# An antibody Fv against a bacterial DUF4160 protein

The starting design is an antibody Fv that has no reliably predicted position on its target, a bacterial DUF4160 domain-containing protein.

Target sequence: MPTLFRAGPYRFFCYAGDRDEPPHVHVERDDNEIKFWLKPIRLQKNKGFNTIEINRIQKLVEENQRQLLEAWNDFFDIGDT

Starting design: VH: EVQLVQSGPELKKPGASVKVSCKASGYNARIRLLNWVRQAPGQGLEWMGWIYSKTGETTYADDFKGRFVFSLDTSVSTAYLQISSLKAEDTAVYYCERLTRDVNWGQGTLVTVSS VL: DIQVTQSPSSLSASVGDRVTITCITSTDIYNNLNWYQQKPGKVPKLLISGASKLKPGVPSRFSGSGSGTDFTLTISSLQPEDVATYYCLQIGEKSFTFGQGTKVEIK

In silico complex, binder last:
Amino acid sequence: MPTLFRAGPYRFFCYAGDRDEPPHVHVERDDNEIKFWLKPIRLQKNKGFNTIEINRIQKLVEENQRQLLEAWNDFFDIGDT
Amino acid sequence: EVQLVQSGPELKKPGASVKVSCKASGYNARIRLLNWVRQAPGQGLEWMGWIYSKTGETTYADDFKGRFVFSLDTSVSTAYLQISSLKAEDTAVYYCERLTRDVNWGQGTLVTVSS
Amino acid sequence: DIQVTQSPSSLSASVGDRVTITCITSTDIYNNLNWYQQKPGKVPKLLISGASKLKPGVPSRFSGSGSGTDFTLTISSLQPEDVATYYCLQIGEKSFTFGQGTKVEIK
């Protein structure tokens, strides 16, 4: 899947099949992956990250929410909502 | 509203190269995430790979790693498929598909490779 | 790469029959599967996205179901204009995969 954004060791991306879902982001590092909704920000699914990393990633999502929403809308060719 | 218009049919000899174009036209038309899909005569659809216009990032299916290269010219909202060292088995219709919220297909480009 | 097994490869049915086409994926893709219709000599057309979401303008006799690894396209009452080849496309991972197609004909 195309990379939307990178922060430190984390790659933020979305799947092409997610186009009809509410805005969200997937974040990976190594073999670990986590999914956050963006409106509002909420953990949906975690594969492999520990609590310390979950909290770090959640802060990154919170700090970059507007940029991530813009990237989502651009990826799926959606006007701002 | 967004239309994908592909370049015309090509007749090539083995060993030559070809460059198929796929232009997004219409109001505010952009390529976005674009699939390339091959269909040999009488055969099924094969996914070749995608290109993402914002970053230029590409992914190729295993069978299309090598002689097949995707590229972009964002100034004219056009994607390209280049095939080098053409073989007879490359004879096919090549489609571009814009995979956004609204799916759009190009009309297809027939590439014929024969001696 | 994800393997996709589409079945049957062809079928022949009468007008009014219920037709079922299946795609099975080697990996759980949740609902990330599209169904396409390709009539002879035409470009493919998206019928269903997200395994079950019928696209605007597609007749209601078409439906999709399934999630995870097992997916089904159903035509509740086959019509003459449904003669086509049908494909699933998995889009649940970085690399996509078409099923091999199902050719539907009228007896």

Every structure and outcome here is computed, not measured. Binder residues carry H: for the heavy chain or L: for the light chain, and unprefixed residues belong to the target. Numbering runs sequentially along each chain, with no antibody scheme. Each candidate is built on the running best, initially the starting design.

## The heavy-chain loops

In CDR-H2, H:Tyr52 to Ile is predicted to weaken binding to the target. An aromatic ring gives way to a smaller, branched side chain. Neither version docks convincingly, so contacts cannot explain the loss, and the tyrosine stays.

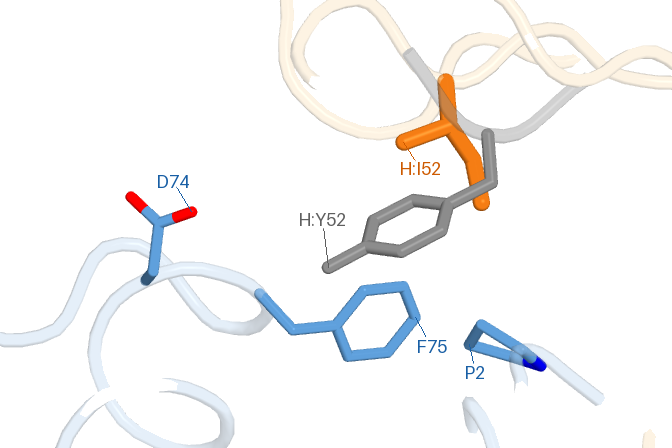
H:Tyr52 to Ile near Pro2, Asp74 and Phe75, with the old side chain gray, the new one orange and target residues blue. Throughout, dashed lines are the polar contacts of just the one model drawn; some don't hold up in repeat predictions, and the text doesn't count them.

Against the running best, the H:Arg30 to Lys variant ties on predicted affinity. This CDR-H1 substitution preserves the positive charge, and the lysine finds no lasting partner on the target. The starting design stands.

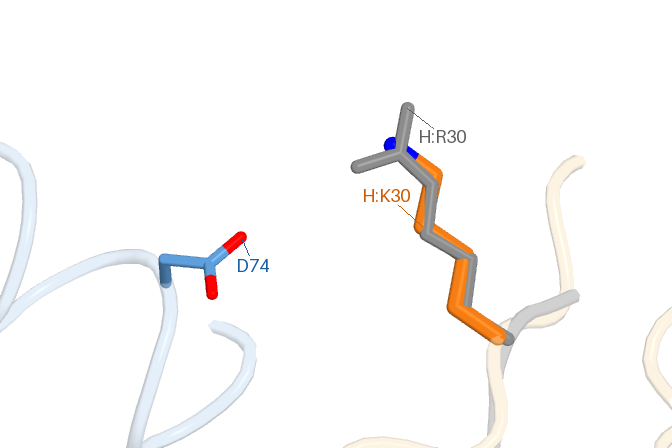
H:Arg30 to Lys, shown with target Asp74.

## Around the target's N-terminus

The next candidate combines L:Lys55 to Gln, L:Glu93 to Asp and L:Lys94 to Ser. It helps predicted binding and becomes the running best. The Fv now has a defined placement, with L:Gln55 in CDR-L2 hydrogen-bonding to Arg19. In CDR-L3, L:Ser94 hydrogen-bonds to the Met1 backbone, while L:Asp93 grazes Met1 and Tyr15. Removing lysines near an arginine and the N-terminus may ease charge repulsion, though no single substitution can take the credit.

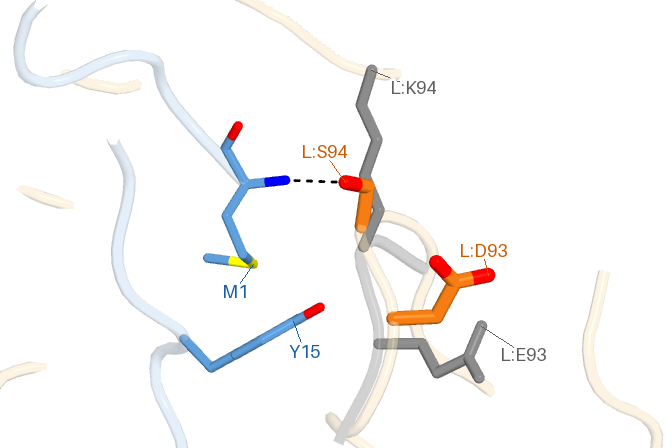
L:Glu93 to Asp and L:Lys94 to Ser, with Met1 and Tyr15.

In the heavy chain, H:Tyr27 to Trp, H:Trp50 to Tyr and H:Glu57 to Gln are together predicted to weaken binding greatly, and are dropped. Beforehand, H:Trp50 rests on Met1 and Pro2, and H:Glu57 lies against Pro2 and hydrogen-bonds to the Thr3 backbone. H:Tyr27 only brushes Asp80. Afterwards the placement is uncertain. The CDR-H2 pair has more contact to lose, making it the likelier cause.

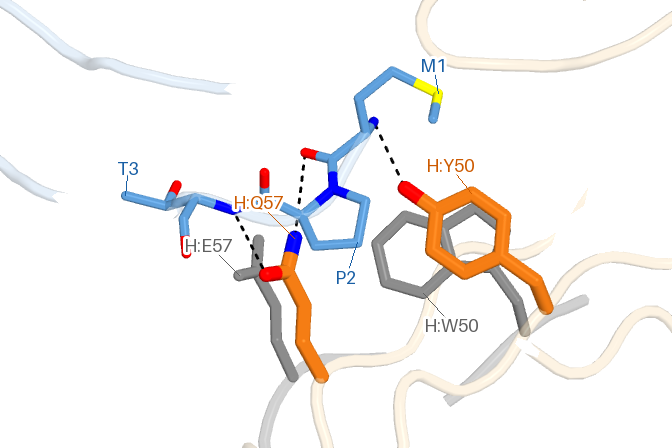
H:Glu57 to Gln and H:Trp50 to Tyr, with Met1, Pro2 and Thr3.

## The Tyr15 to Asp20 loop and the Asp74 helix

Against the running best, the L:Asn32 to Arg variant wins on predicted affinity by a wide margin and is carried forward. In CDR-L1, the asparagine rests only on Gly17. Arginine keeps that contact, lies against Tyr15 and forms a salt bridge with Asp18. The gain belongs to this substitution alone, probably because a long, positive side chain can both cover the loop and reach its carboxylate.

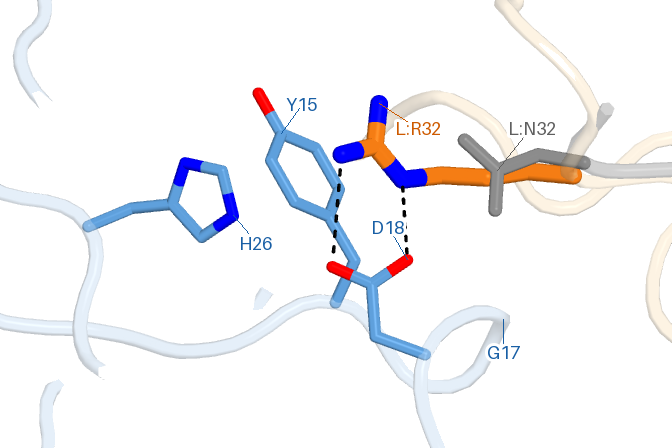
L:Asn32 to Arg, with Tyr15, Gly17, Asp18 and His26.

Consider H:Arg32 to Gly with L:Ile91 to Leu and L:Ser94 to Lys. The set hurts predicted binding and is not kept. H:Arg32 in CDR-H1 forms salt bridges with Asp74 and Asp77 and hydrogen-bonds to the Asp74 backbone. Glycine does none of this, although H:Arg30 takes over the salt bridges. L:Lys94 loses the bond to Met1, while L:Leu91 still meets Gly17. H:Glu57 also leaves Pro2 and L:Phe96 leaves Met1, so the cost could arise at the helix, the N-terminus or both.

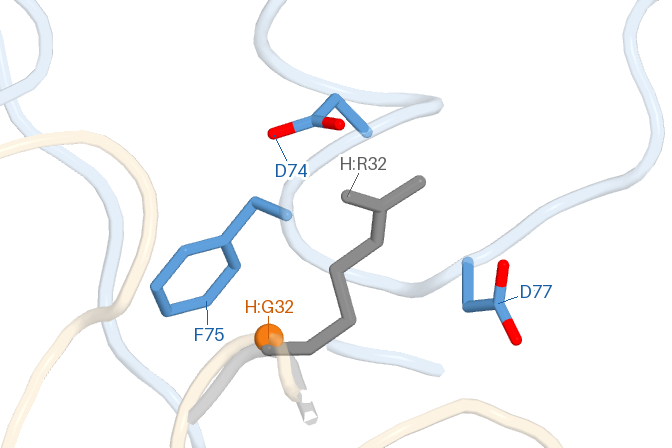
H:Arg32 to Gly, with Asp74, Phe75 and Asp77.

Across the CDR3 loops, H:Val103 to Asp, L:Asp93 to Thr and L:Ser94 to Lys are predicted to weaken binding, and are discarded. The first two positions only skim the target with either side chain. The clearest change is again the lost hydrogen bond from L:Ser94 to Met1, which suggests that a small hydroxyl suits this spot better than a long cation.

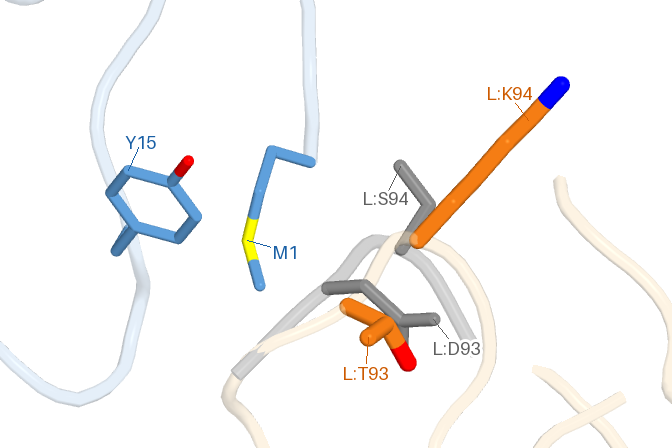
L:Ser94 to Lys and L:Asp93 to Thr, with Met1 and Tyr15.

Against the running best, the variant with H:Tyr52 to Arg, H:Arg101 to Lys and L:Lys53 to Tyr loses heavily on predicted affinity and is set aside. H:Arg52 still lies on Pro2 and Phe75, adding a hydrogen bond to the Thr3 backbone and a salt bridge with Asp74. H:Lys101 retains the main-chain bonds to Arg19 and Phe76 but leaves Ile78, and L:Tyr53 gives up the Asp20 salt bridge. Nearby, H:Lys54 loses Asp74, H:Trp50 loses Met1 and H:Leu33 loses Pro2. The new bonds may come at the expense of their neighbours.

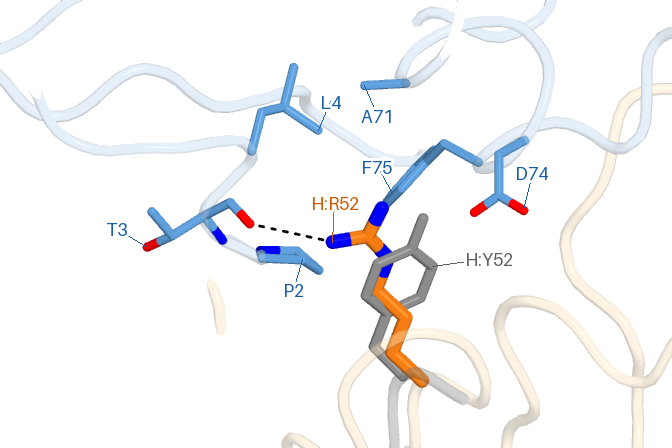
H:Tyr52 to Arg, with Pro2, Thr3, Asp74 and Phe75.

Next come H:Arg32 to Lys, H:Tyr52 to Ile and L:Arg32 to Met. They hurt predicted binding badly and are rejected. The original residues hold Asp74 and Asp77, Pro2 and Phe75, and the Asp18 loop, respectively. The candidate has no dependable placement, plausibly because all these patches are disturbed at once.

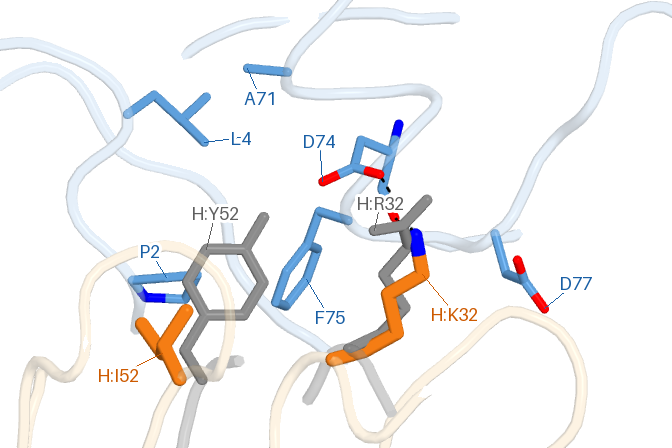
H:Arg32 to Lys and H:Tyr52 to Ile, with Pro2, Asp74, Phe75 and Asp77.

In the light chain, L:Arg32 to Asn, L:Lys53 to His and L:Ile91 to Asn are predicted to weaken binding sharply, so the running best stands. The salt bridges to Asp18 and Asp20 both disappear, as does the packing of L:Arg32 against Tyr15. L:Asn91 still meets Gly17. Undoing the earlier arginine gain could account for much of the drop.

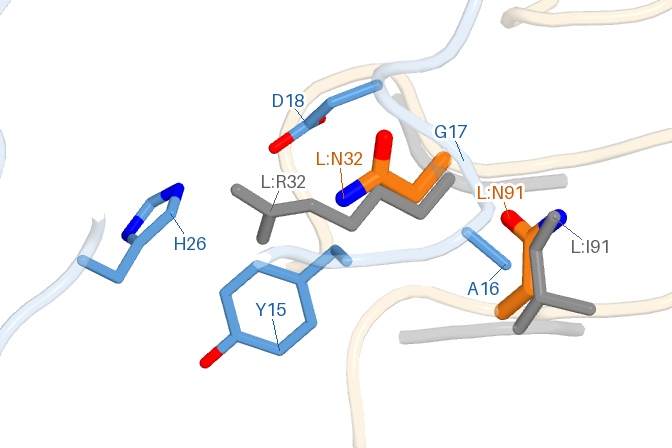
L:Arg32 to Asn and L:Ile91 to Asn, with Tyr15, Ala16, Gly17 and Asp18.

Against the running best, the variant with H:Val103 to Asn, L:Lys53 to Thr and L:Ile91 to Leu wins on predicted affinity and takes its place. L:Leu91 reaches Ala16 as well as Gly17, perhaps because leucine branches farther from the backbone. H:Asn103, like the valine, hardly meets Arg19, and H:Leu33 slips off Pro2. L:Thr53 stays against Asp20 without a salt bridge. That bridge therefore appears dispensable, although the source of the gain is not isolated.

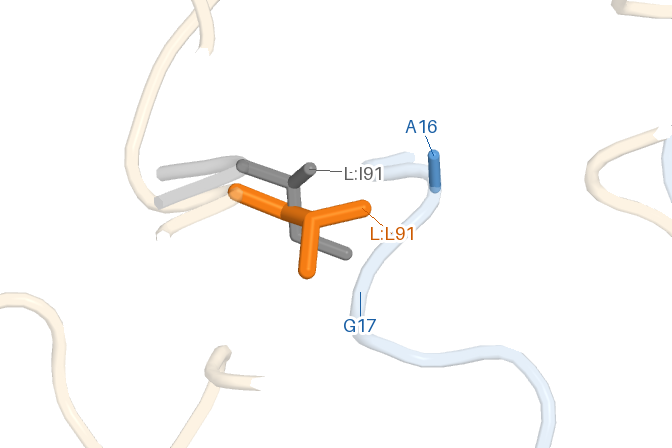
L:Ile91 to Leu, with Ala16 and Gly17.

## CDR-L3 and its neighbours

Take L:Asp93 to Ala. It leaves predicted binding about the same and is not adopted. Either side chain only grazes Met1 and Tyr15, and elsewhere H:Leu33 regains Pro2. The negative charge at this edge position seems to contribute little.

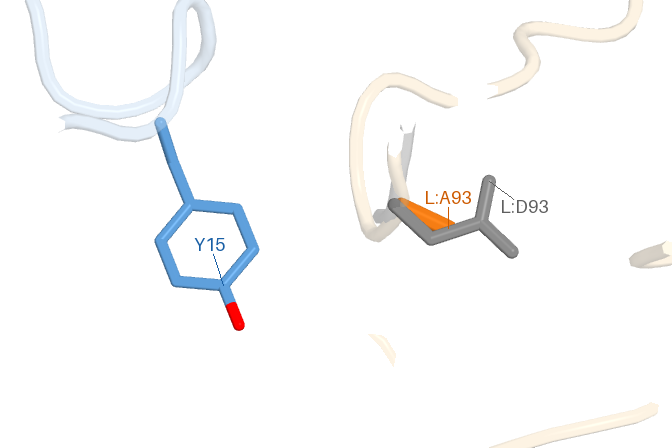
L:Asp93 to Ala, with Tyr15.

In CDR-L1 and CDR-L3, L:Arg32 to Leu, L:Gly92 to Trp and L:Ser94 to Phe are predicted to weaken binding severely, and are dropped. The Fv no longer settles into a clear position. Leucine cannot pair with Asp18, and phenylalanine lacks the hydroxyl that bonds to Met1. Tryptophan may also crowd Tyr15, which the glycine just brushes.

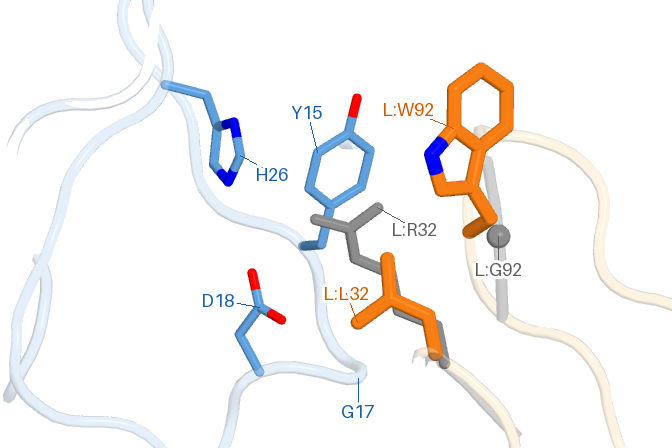
L:Arg32 to Leu and L:Gly92 to Trp, with Tyr15, Gly17 and Asp18.

## The aspartates facing each chain

Against the running best, the variant with H:Arg98 to His, L:Ser49 to Tyr and L:Thr53 to Tyr loses on predicted affinity and is not kept. Framework residue L:Tyr49 preserves the hydrogen bond to Asp20 and adds packing against Arg19 and Asp20, but L:Tyr53 loses touch with the target. In CDR-H3, H:His98 loses the Asp77 salt bridge, H:Thr100 its Arg19 bond and Phe76 packing, and H:Arg101 its backbone bond with Phe76. New salt bridges from H:Arg30 to Asp74 and H:Arg32 to Asp80 apparently do not make up for the loosened loop.

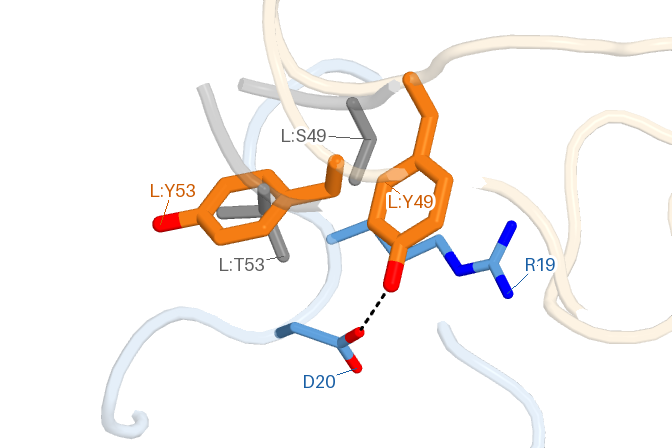
L:Ser49 to Tyr and L:Thr53 to Tyr, with Arg19 and Asp20.

Now consider H:Glu57 to Pro, H:Arg98 to Lys and L:Arg32 to His. They hurt predicted binding greatly and are discarded. Proline gives up Pro2 and Thr3. Histidine covers the same loop residues as arginine but, being mostly neutral, offers Asp18 only a hydrogen bond. H:Lys98 keeps the Asp77 salt bridge, yet H:Arg32 loses its own, along with its bond to the Asp74 backbone, and H:Thr100 leaves Phe76. The damage may be spread across these sites.

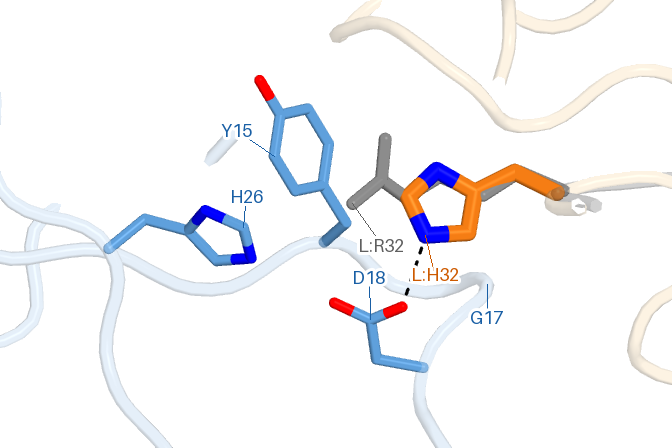
L:Arg32 to His, with Tyr15, Gly17 and Asp18.

Across both chains, H:Arg32 to Leu, L:Arg32 to Asn and L:Ser49 to Val are predicted to weaken binding greatly, and are rejected. H:Leu32 merely rests on Asp77, L:Asn32 on Tyr15 and L:Val49 on Arg19. Both arginines' salt bridges are gone, as is the hydrogen bond to Asp20. H:Arg30 again picks up Asp74 and Asp77, and H:Leu33 regains Pro2, but these gains seem unable to replace the lost polar contacts.

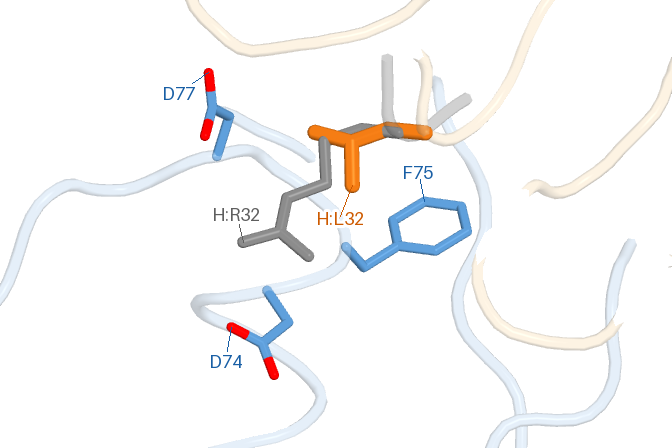
H:Arg32 to Leu, with Asp74, Phe75 and Asp77.

## The whole interface

The best design overall carries L:Asn32 to Arg, L:Lys53 to Thr, L:Lys55 to Gln, L:Ile91 to Leu, L:Glu93 to Asp, L:Lys94 to Ser and H:Val103 to Asn. It is predicted to bind far better than the start, through a confidently modelled interface.

Best design: VH: EVQLVQSGPELKKPGASVKVSCKASGYNARIRLLNWVRQAPGQGLEWMGWIYSKTGETTYADDFKGRFVFSLDTSVSTAYLQISSLKAEDTAVYYCERLTRDNNWGQGTLVTVSS VL: DIQVTQSPSSLSASVGDRVTITCITSTDIYNRLNWYQQKPGKVPKLLISGASTLQPGVPSRFSGSGSGTDFTLTISSLQPEDVATYYCLQLGDSSFTFGQGTKVEIK

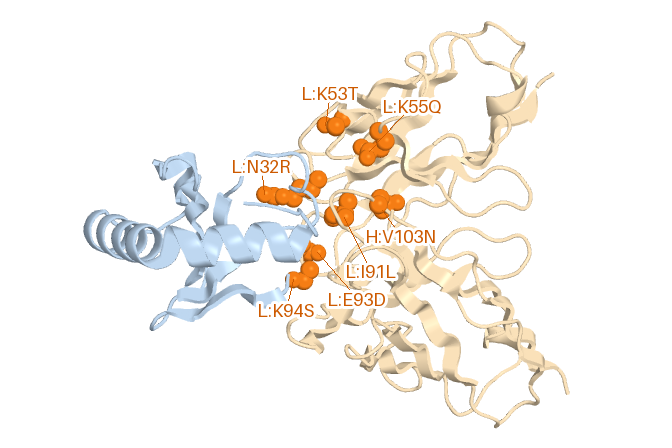
The whole complex, with the target pale blue, the binder pale orange and side chains that differ from the start as orange spheres.

The predictions favor positive side chains aimed at particular target aspartates. The firmest case is L:Arg32, which pairs with Asp18 while covering Tyr15 and Gly17. Every candidate that replaces it fares far worse, though always alongside other substitutions. In the heavy chain, H:Arg32, H:Lys54 and H:Arg98 engage the acidic patch of Asp74 and Asp77.

Elsewhere the predictions favor neutral polar residues, on evidence from grouped substitutions: L:Ser94 at the Met1 backbone, L:Gln55 at Arg19, and L:Ser49 and L:Thr53 at Asp20. Aromatic and aliphatic side chains supply the packing, with H:Trp50, H:Tyr52, H:Leu33 and L:Phe96 over Met1, Pro2 and Phe75, and L:Leu91 over Ala16 and Gly17. H:Glu57 holds the Thr3 backbone, and the CDR-H3 main chain bonds to Arg19 and Phe76.

The same predictions argue against lysine in place of L:Ser94, removing the ring of H:Tyr52, and trading the Asp18 or Asp77 salt bridges for uncharged contact. They also disfavor candidates whose added contacts come with a loss of CDR-H3 backbone bonds or of packing on Met1.